Student: The target is a 6-pyruvoyl tetrahydropterin synthase/QueD family protein: MKKYIEVKLDIEGLHHWPDCNLPHVDYLAHLHRHTFVINCRAEVSHGDRDIEFIDFKHKIKQYVAKTWYDPAYGCCNFGAMSCEMIAEDLFNYFGLCRCSVSEDGEFFGIIEA

The starting nanobody, numbered sequentially, is: QVQLQESGGGLEQAGDSLRLSCAASGLTDDNYAIGWFRQAPGKEREFVAYIRWSLGTTYYTNSVKGRFTISRDNAKNTVYLQMNSLKPEDTAVYYCARKGLGLPPDEEEEYDYWGQGTQVTVSS

In silico complex, binder last:
Amino acid sequence: MKKYIEVKLDIEGLHHWPDCNLPHVDYLAHLHRHTFVINCRAEVSHGDRDIEFIDFKHKIKQYVAKTWYDPAYGCCNFGAMSCEMIAEDLFNYFGLCRCSVSEDGEFFGIIEA
Amino acid sequence: QVQLQESGGGLEQAGDSLRLSCAASGLTDDNYAIGWFRQAPGKEREFVAYIRWSLGTTYYTNSVKGRFTISRDNAKNTVYLQMNSLKPEDTAVYYCARKGLGLPPDEEEEYDYWGQGTQVTVSS
Repeated sequence: MKKYIEVKLDIEGLHHWPDCNLPHVDYLAHLHRHTFVINCRAEVSHGDRDIEFIDFKHKIKQYVAKTWYDPAYGCCNFGAMSCEMIAEDLFNYFGLCRCSVSEDGEFFGIIEA
Repeated sequence: QVQLQESGGGLEQAGDSLRLSCAASGLTDDNYAIGWFRQAPGKEREFVAYIRWSLGTTYYTNSVKGRFTISRDNAKNTVYLQMNSLKPEDTAVYYCARKGLGLPPDEEEEYDYWGQGTQVTVSS
């Protein structure tokens, strides 16, 4: 029987799509704000008393802030990264089995082992 | 009981190569990662590289990127650290260690099993 833990973070952030060439949505080429919903899943073993939900979530929050927080904007700035690029970064760094990143809970980038 | 044993350390000249081995036993599943740390005299132990066992995904500290390669041999339950273009600054005792997934690779307190270490000395 495999066991998992999963944590969810809601992160206020900015991003843009600098290569956007769709005239109807050309504002996407400039920085705009979203609530990024991040779900991180890790596999755990049967004797796993060393991993705690609060510590797992705290470590992810620290990494997200260290990597992307921008004091000029008072929120995270993901630059030109897509949701799946953000998810892949977290997936690799934390050794996750699944990571999803969403803009406002509506569109998801997903990395799964 | 998870047990880790490093080997392959020695004295090398700057610019040379050396391969370290970490033999693992007592591992009951694939849900772990193996990391290499090193400790130079008078310094705190620092992260070098890590590999996720099942996926083979790797992560390196910046000072060794492009010079060191971590790999695994599933049949031998062994992780290797290939160290190329050695520098005197690479002189340290090298330790392999095991951690579960879901925690930062570069925080030594997240590793629950440690080898005894192997000495690497690089002269100029």

Tutor: All structures and binding effects here are model predictions, and experiments might show otherwise.

Student: The first step is R52N/T57Q in CDR2. R52 lies against target G95 and hydrogen-bonds to the L96 backbone, while T57 grazes N92. What happens?

Tutor: Computed binding goes up, and this becomes the template, the best design so far. N52 bonds to the target's G95 backbone, while Q57 bonds to the F91 and L96 backbones and rests against F91 and G95. Glutamine's longer reach probably helps, though the edits aren't separated.

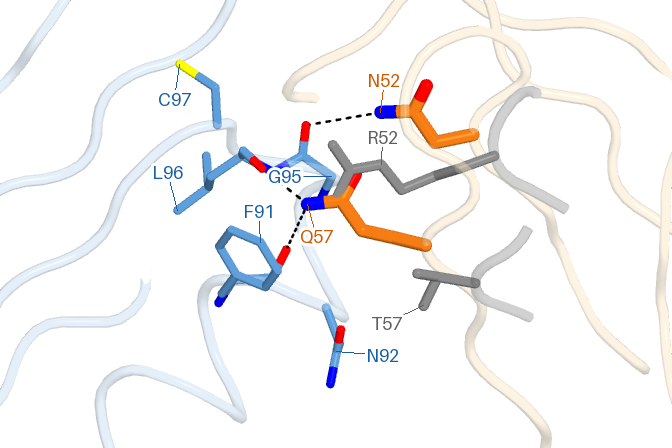
T57Q and R52N near target F91, G95 and L96, with old side chains gray, new ones orange and target residues blue. These views use one predicted model apiece and draw its polar contacts as dashes; the text counts only contacts that most of the models share.

Student: What about N31T/G102N? In CDR1, N31 contacts target E43 and bonds to S45; in CDR3, G102 pairs backbones with target F94.

Tutor: A predicted gain, giving a new template. T31 rests on target S45. N102 touches A42 and F56 and bonds to the F94 and G95 backbones, so its amide plausibly adds grip that glycine lacks.

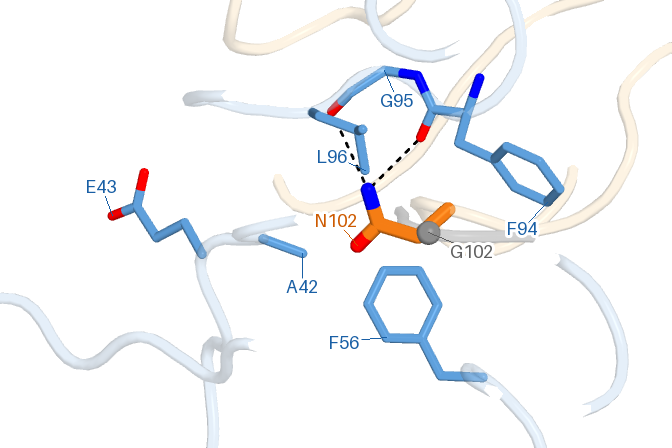
G102N beside target A42, F56, F94 and G95.

Student: Next is Y50N/L55M/Q57V/L101R. Y50 bonds to the target backbone at N92, Y93 and G95, L55 touches C97 and A113, Q57 bonds to L96, and L101 brushes E43.

Tutor: Computed binding drops sharply, with no reliable pose, so the template stays. Valine cannot make Q57's side-chain bond and asparagine lacks Y50's reach, but any of the four could contribute.

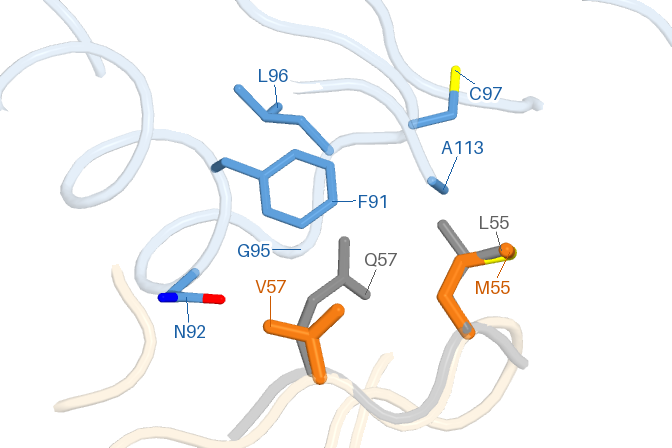
Q57V and L55M laid onto the template's pose, near target F91, L96, C97 and A113.

Student: And N52D/T58V/L103F/P104R? N52 bonds to target G95, T58 skims N92, L103 leans on K59, and P104 sits against K59, Y93 and F94.

Tutor: That is predicted to destabilize the complex greatly, leaving its geometry uncertain. One suspect is R104, which replaces a rigid ring with a positive charge near target K59.

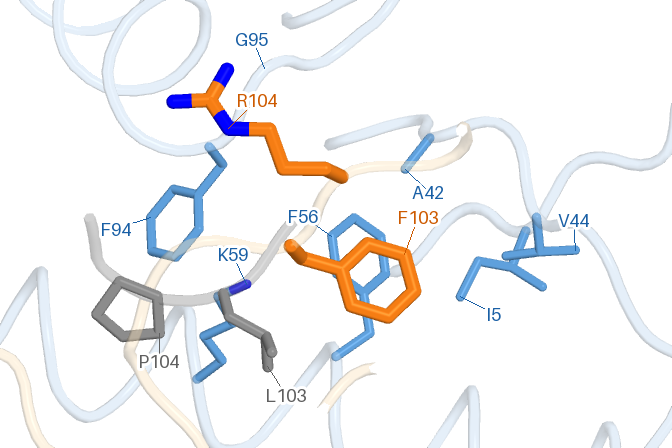
L103F and P104R with target F56, K59 and F94.

Student: D30N/K99L changes two residues without steady target contacts. Does it matter?

Tutor: It brings a large predicted loss, and the nanobody has no dependable placement. Contacts don't explain this.

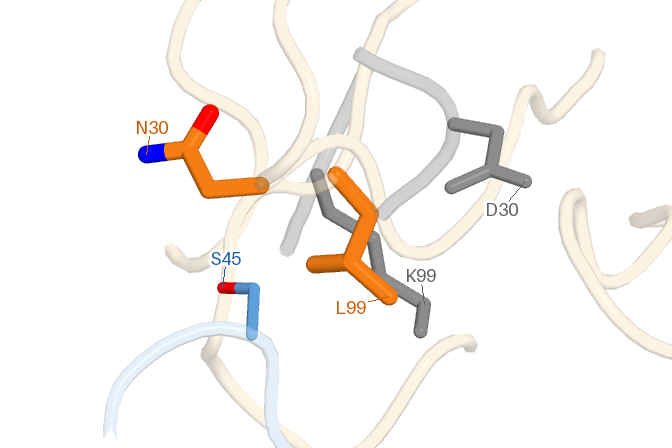
D30N and K99L laid onto the template's pose, with target S45.

Student: How about L55F/T58S/L103R/D106S? L55 touches target C97 and A113, T58 grazes N92, and L103 meets K59. D106 forms a salt bridge with K66 and bonds to Y93.

Tutor: The set is computed to be very unfavorable, with no trustworthy pose. Serine cannot keep the salt bridge, and arginine may repel target K59.

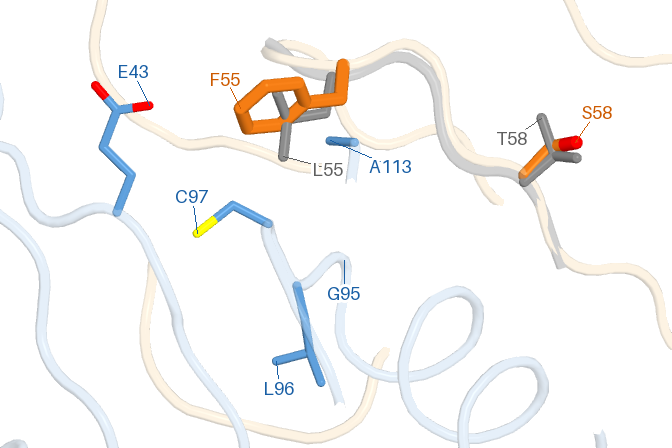
L55F and T58S laid onto the template's pose, near target L96, C97 and A113.

Student: Then D29S/W53M/K99L/G100R, where none of the old residues steadily touches the target?

Tutor: This is predicted to boost binding and becomes the template. Only R100 reaches the target, brushing E52. Binder Q57 regains a bond to target F91, while N52 loses its bond to G95. Charge attraction or loop shape may help, but the contacts say little. K99L is tolerated here, which casts suspicion on D30N earlier.

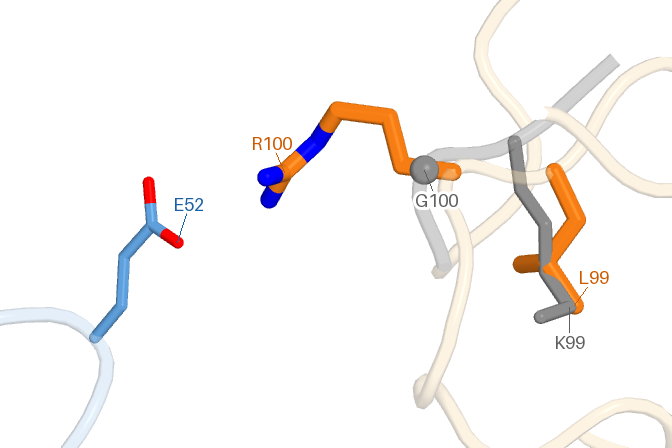
G100R and K99L with target E52.

Student: Q57T/N102G restores two starting residues. Q57 bonds to the target backbone at F91 and L96; N102 does so at F94 and G95 and touches F56.

Tutor: Computed binding goes down, so the template stands. T57 only skims target F91 and N92, and G102 keeps just the backbone bond to F94. The two amides seem to matter, at least jointly.

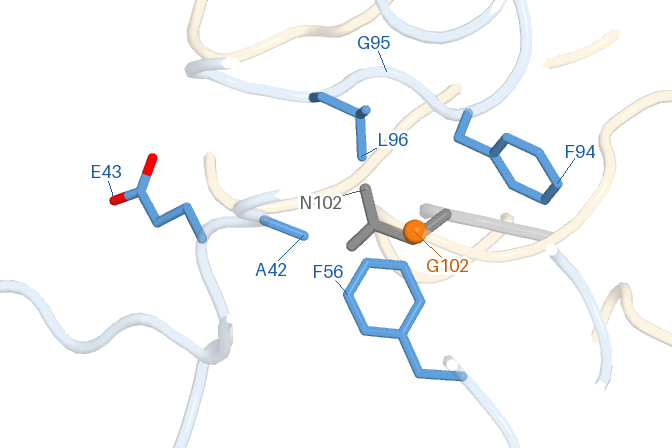
N102G near target F56, F94 and G95.

Student: What of Y50Q/N102G/L103I/D106W? Y50 and N102 bond to the target backbone, L103 rests on K59, and D106 holds K66 and Y93.

Tutor: A large predicted loss, with no settled pose. Three polar anchors change at once, which probably costs too many bonds.

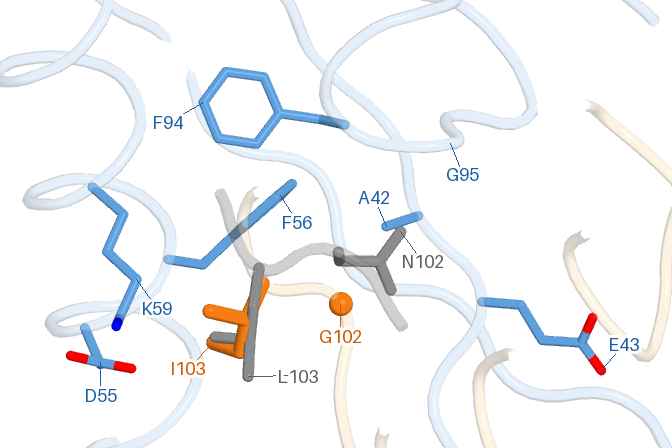
N102G and L103I near target F56, K59 and F94.

Student: L103M/P105F/E107K/E110L is all in CDR3. L103 touches target K59, P105 lies on Y93, E107 grazes K66, and E110 forms a salt bridge with K59.

Tutor: It is predicted to diminish binding severely, and no clear pose emerges. Removing two acids and adding a lysine likely suits the target's two lysines poorly.

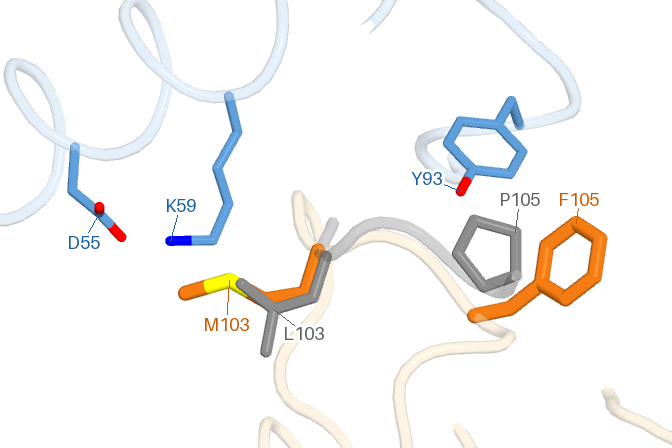
L103M and P105F with target D55, K59 and Y93.

Student: And Y50V/N52L? Y50 bonds to the target's N92, Y93 and G95 backbones, while N52 now only brushes G95.

Tutor: Computed binding falls steeply, without a credible pose. Valine has neither tyrosine's length nor its hydroxyl, making it the likelier cause.

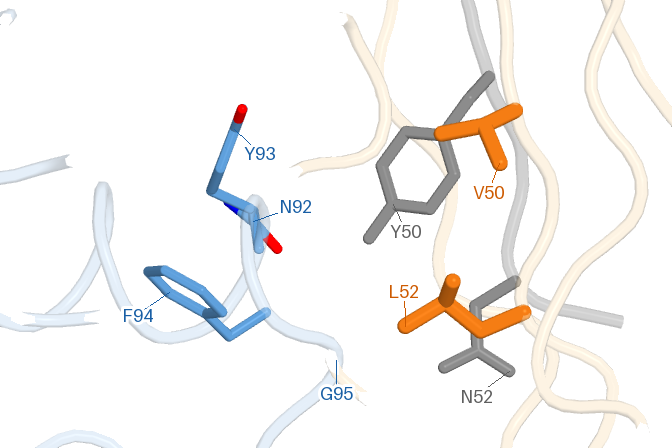
Y50V and N52L beside target N92, Y93 and G95.

Student: Next, Y59F/D106R. Y59 bonds to target Y63 and lies against N92 and Y93; D106 pairs with K66 and Y93.

Tutor: The pair is computed to be strongly unfavorable, and the placement is unresolved. Phenylalanine lacks the bonding hydroxyl, and arginine puts like charge by target K66. Either could be responsible.

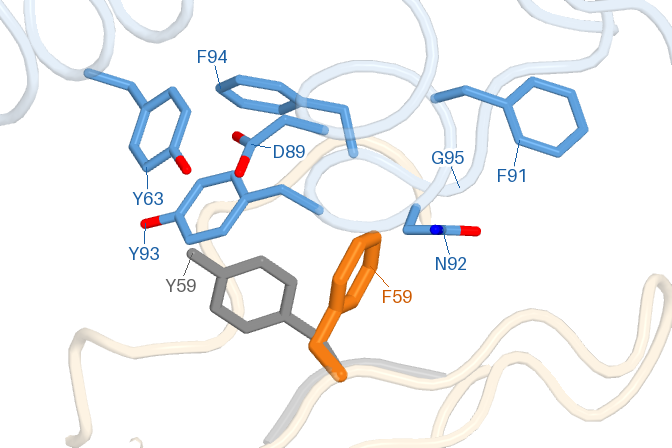
Y59F laid onto the template's pose, near target Y63, N92 and Y93.

Student: What does L103G/P104I do? Both old residues touch target K59, and P104 also meets Y93 and F94.

Tutor: It gives a large predicted loss. G103 hardly reaches target K59, and I104 keeps K59 and Y93 but misses F94. Neighboring binder N102 loses its hold on target F56 and F94, suggesting that the more flexible loop shifts.

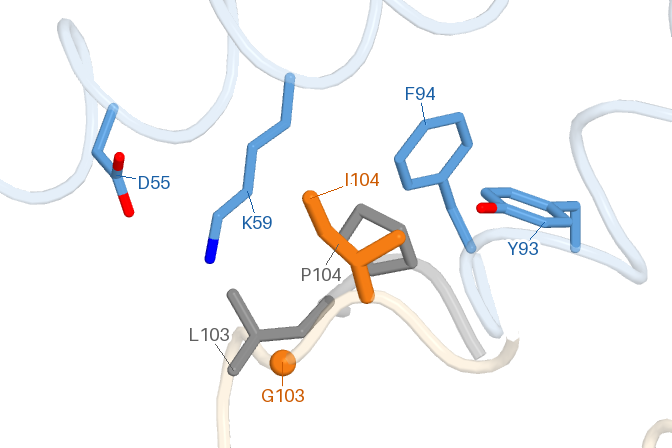
P104I and L103G with target K59, Y93 and F94.

Student: And N102V/P105R? N102 touches target F56 and bonds to F94 and G95, while P105 rests on Y93.

Tutor: That is predicted to destabilize the complex badly, with no convincing pose. Valine lacks the bonding amide, and losing proline may loosen the loop.

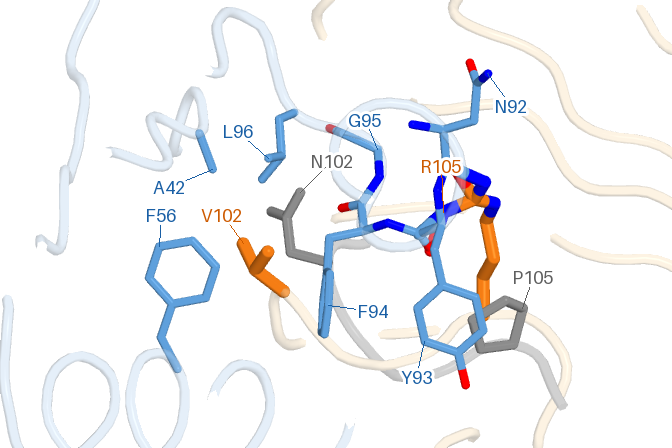
N102V and P105R near target F56, Y93, F94 and G95.

Student: How does T58V/P105V fare? T58 grazes target N92, and P105 again starts against Y93.

Tutor: Computed binding goes far down. Both valines keep those contacts, yet binder Y50 loses all three bonds to the target backbone. The harm seems indirect, perhaps from a change in how the nanobody sits.

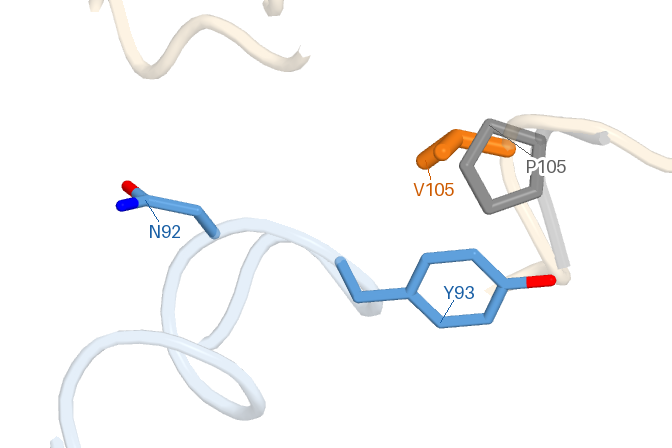
P105V beside target N92 and Y93.

Student: Now Y50L/D106E, replacing Y50's backbone bonds and D106's links to target K66 and Y93?

Tutor: The predicted loss is large. L50 makes no steady contact. E106 keeps the salt bridge and still touches target Y93, but loses that hydrogen bond. Keeping the charge is apparently not enough without the tyrosine.

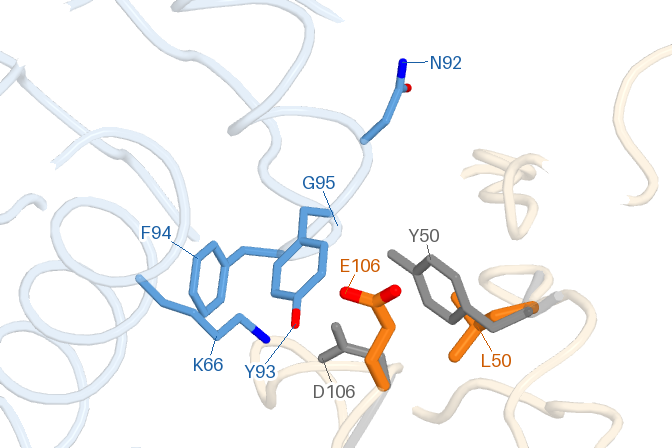
D106E and Y50L with target K66, N92, Y93 and G95.

Student: What about Y59N/D106F? Y59 contacts target Y63, N92 and Y93, and D106 holds K66 and Y93.

Tutor: It is predicted to diminish binding greatly, leaving the pose in doubt. Asparagine may be too short to reach target Y63, and phenylalanine offers K66 no countercharge.

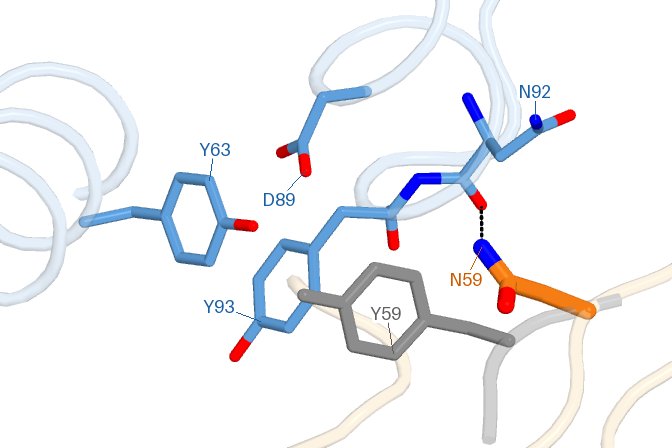
Y59N near target Y63, N92 and Y93.

Student: And N52L/L103D? N52 skims target G95, and L103 leans on K59.

Tutor: Computed binding goes down. L52 rests against target G95. D103 gains a salt bridge to K59 but sits near D55, where repulsion may offset it. N52L appears here with a smaller loss, which points toward Y50V in their shared step.

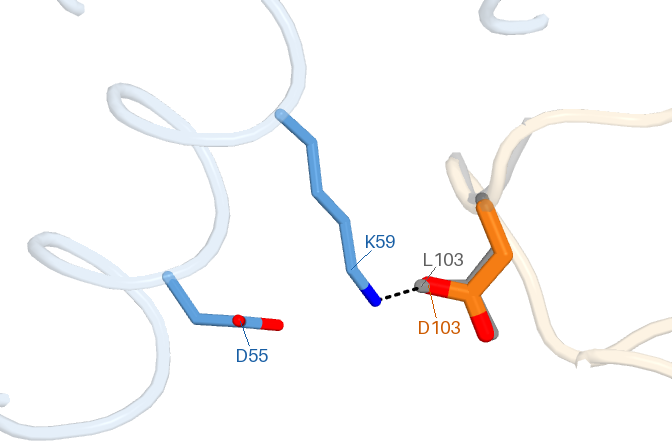
L103D between target D55 and K59.

Student: What happens with Y50S/L55V? Y50 bonds to target N92, Y93 and G95, and L55 touches C97 and A113.

Tutor: They are computed to be highly unfavorable. S50 has no steady contact, and V55 only brushes target L96 and A113. Both seem too short; serine's hydroxyl does not stand in for tyrosine's.

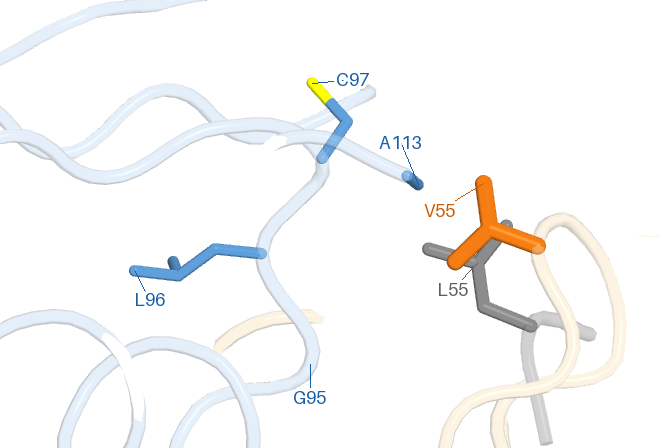
L55V near target L96, C97 and A113.

Student: Which design comes out best overall?

Tutor: The template carrying D29S/N31T/R52N/W53M/T57Q/K99L/G100R/G102N. Its predicted binding is far better than the start's, and its interface is modelled confidently: QVQLQESGGGLEQAGDSLRLSCAASGLTSDTYAIGWFRQAPGKEREFVAYINMSLGQTYYTNSVKGRFTISRDNAKNTVYLQMNSLKPEDTAVYYCARLRLNLPPDEEEEYDYWGQGTQVTVSS

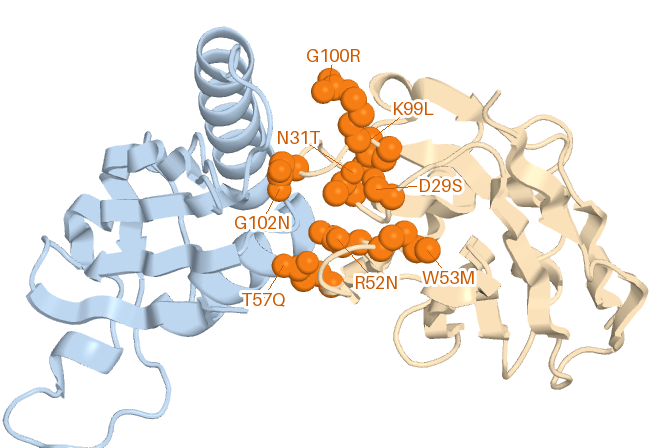
The final complex, with the target pale blue, the binder pale orange and side chains that differ from the start as orange spheres.

Student: So what does this target want from a binder?

Tutor: The predictions favor hydrogen bonds to the target backbone from F91 to L96, where a helix ends in a loop. Binder Y50 supplies a long-reaching hydroxyl, and Q57 and N102 supply amides. Binder Y59 bonds to target Y63, and L55 gives nonpolar contact with target C97 and A113.

In CDR3, they favor L103, P104 and P105 against the target's K59, Y93 and F94, with acidic D106 and E110 meeting target K66 and K59. They disfavor shortening binder position 50, replacing the prolines or bringing positive charge near those lysines. Since the edits come in groups, each single-position preference remains an inference.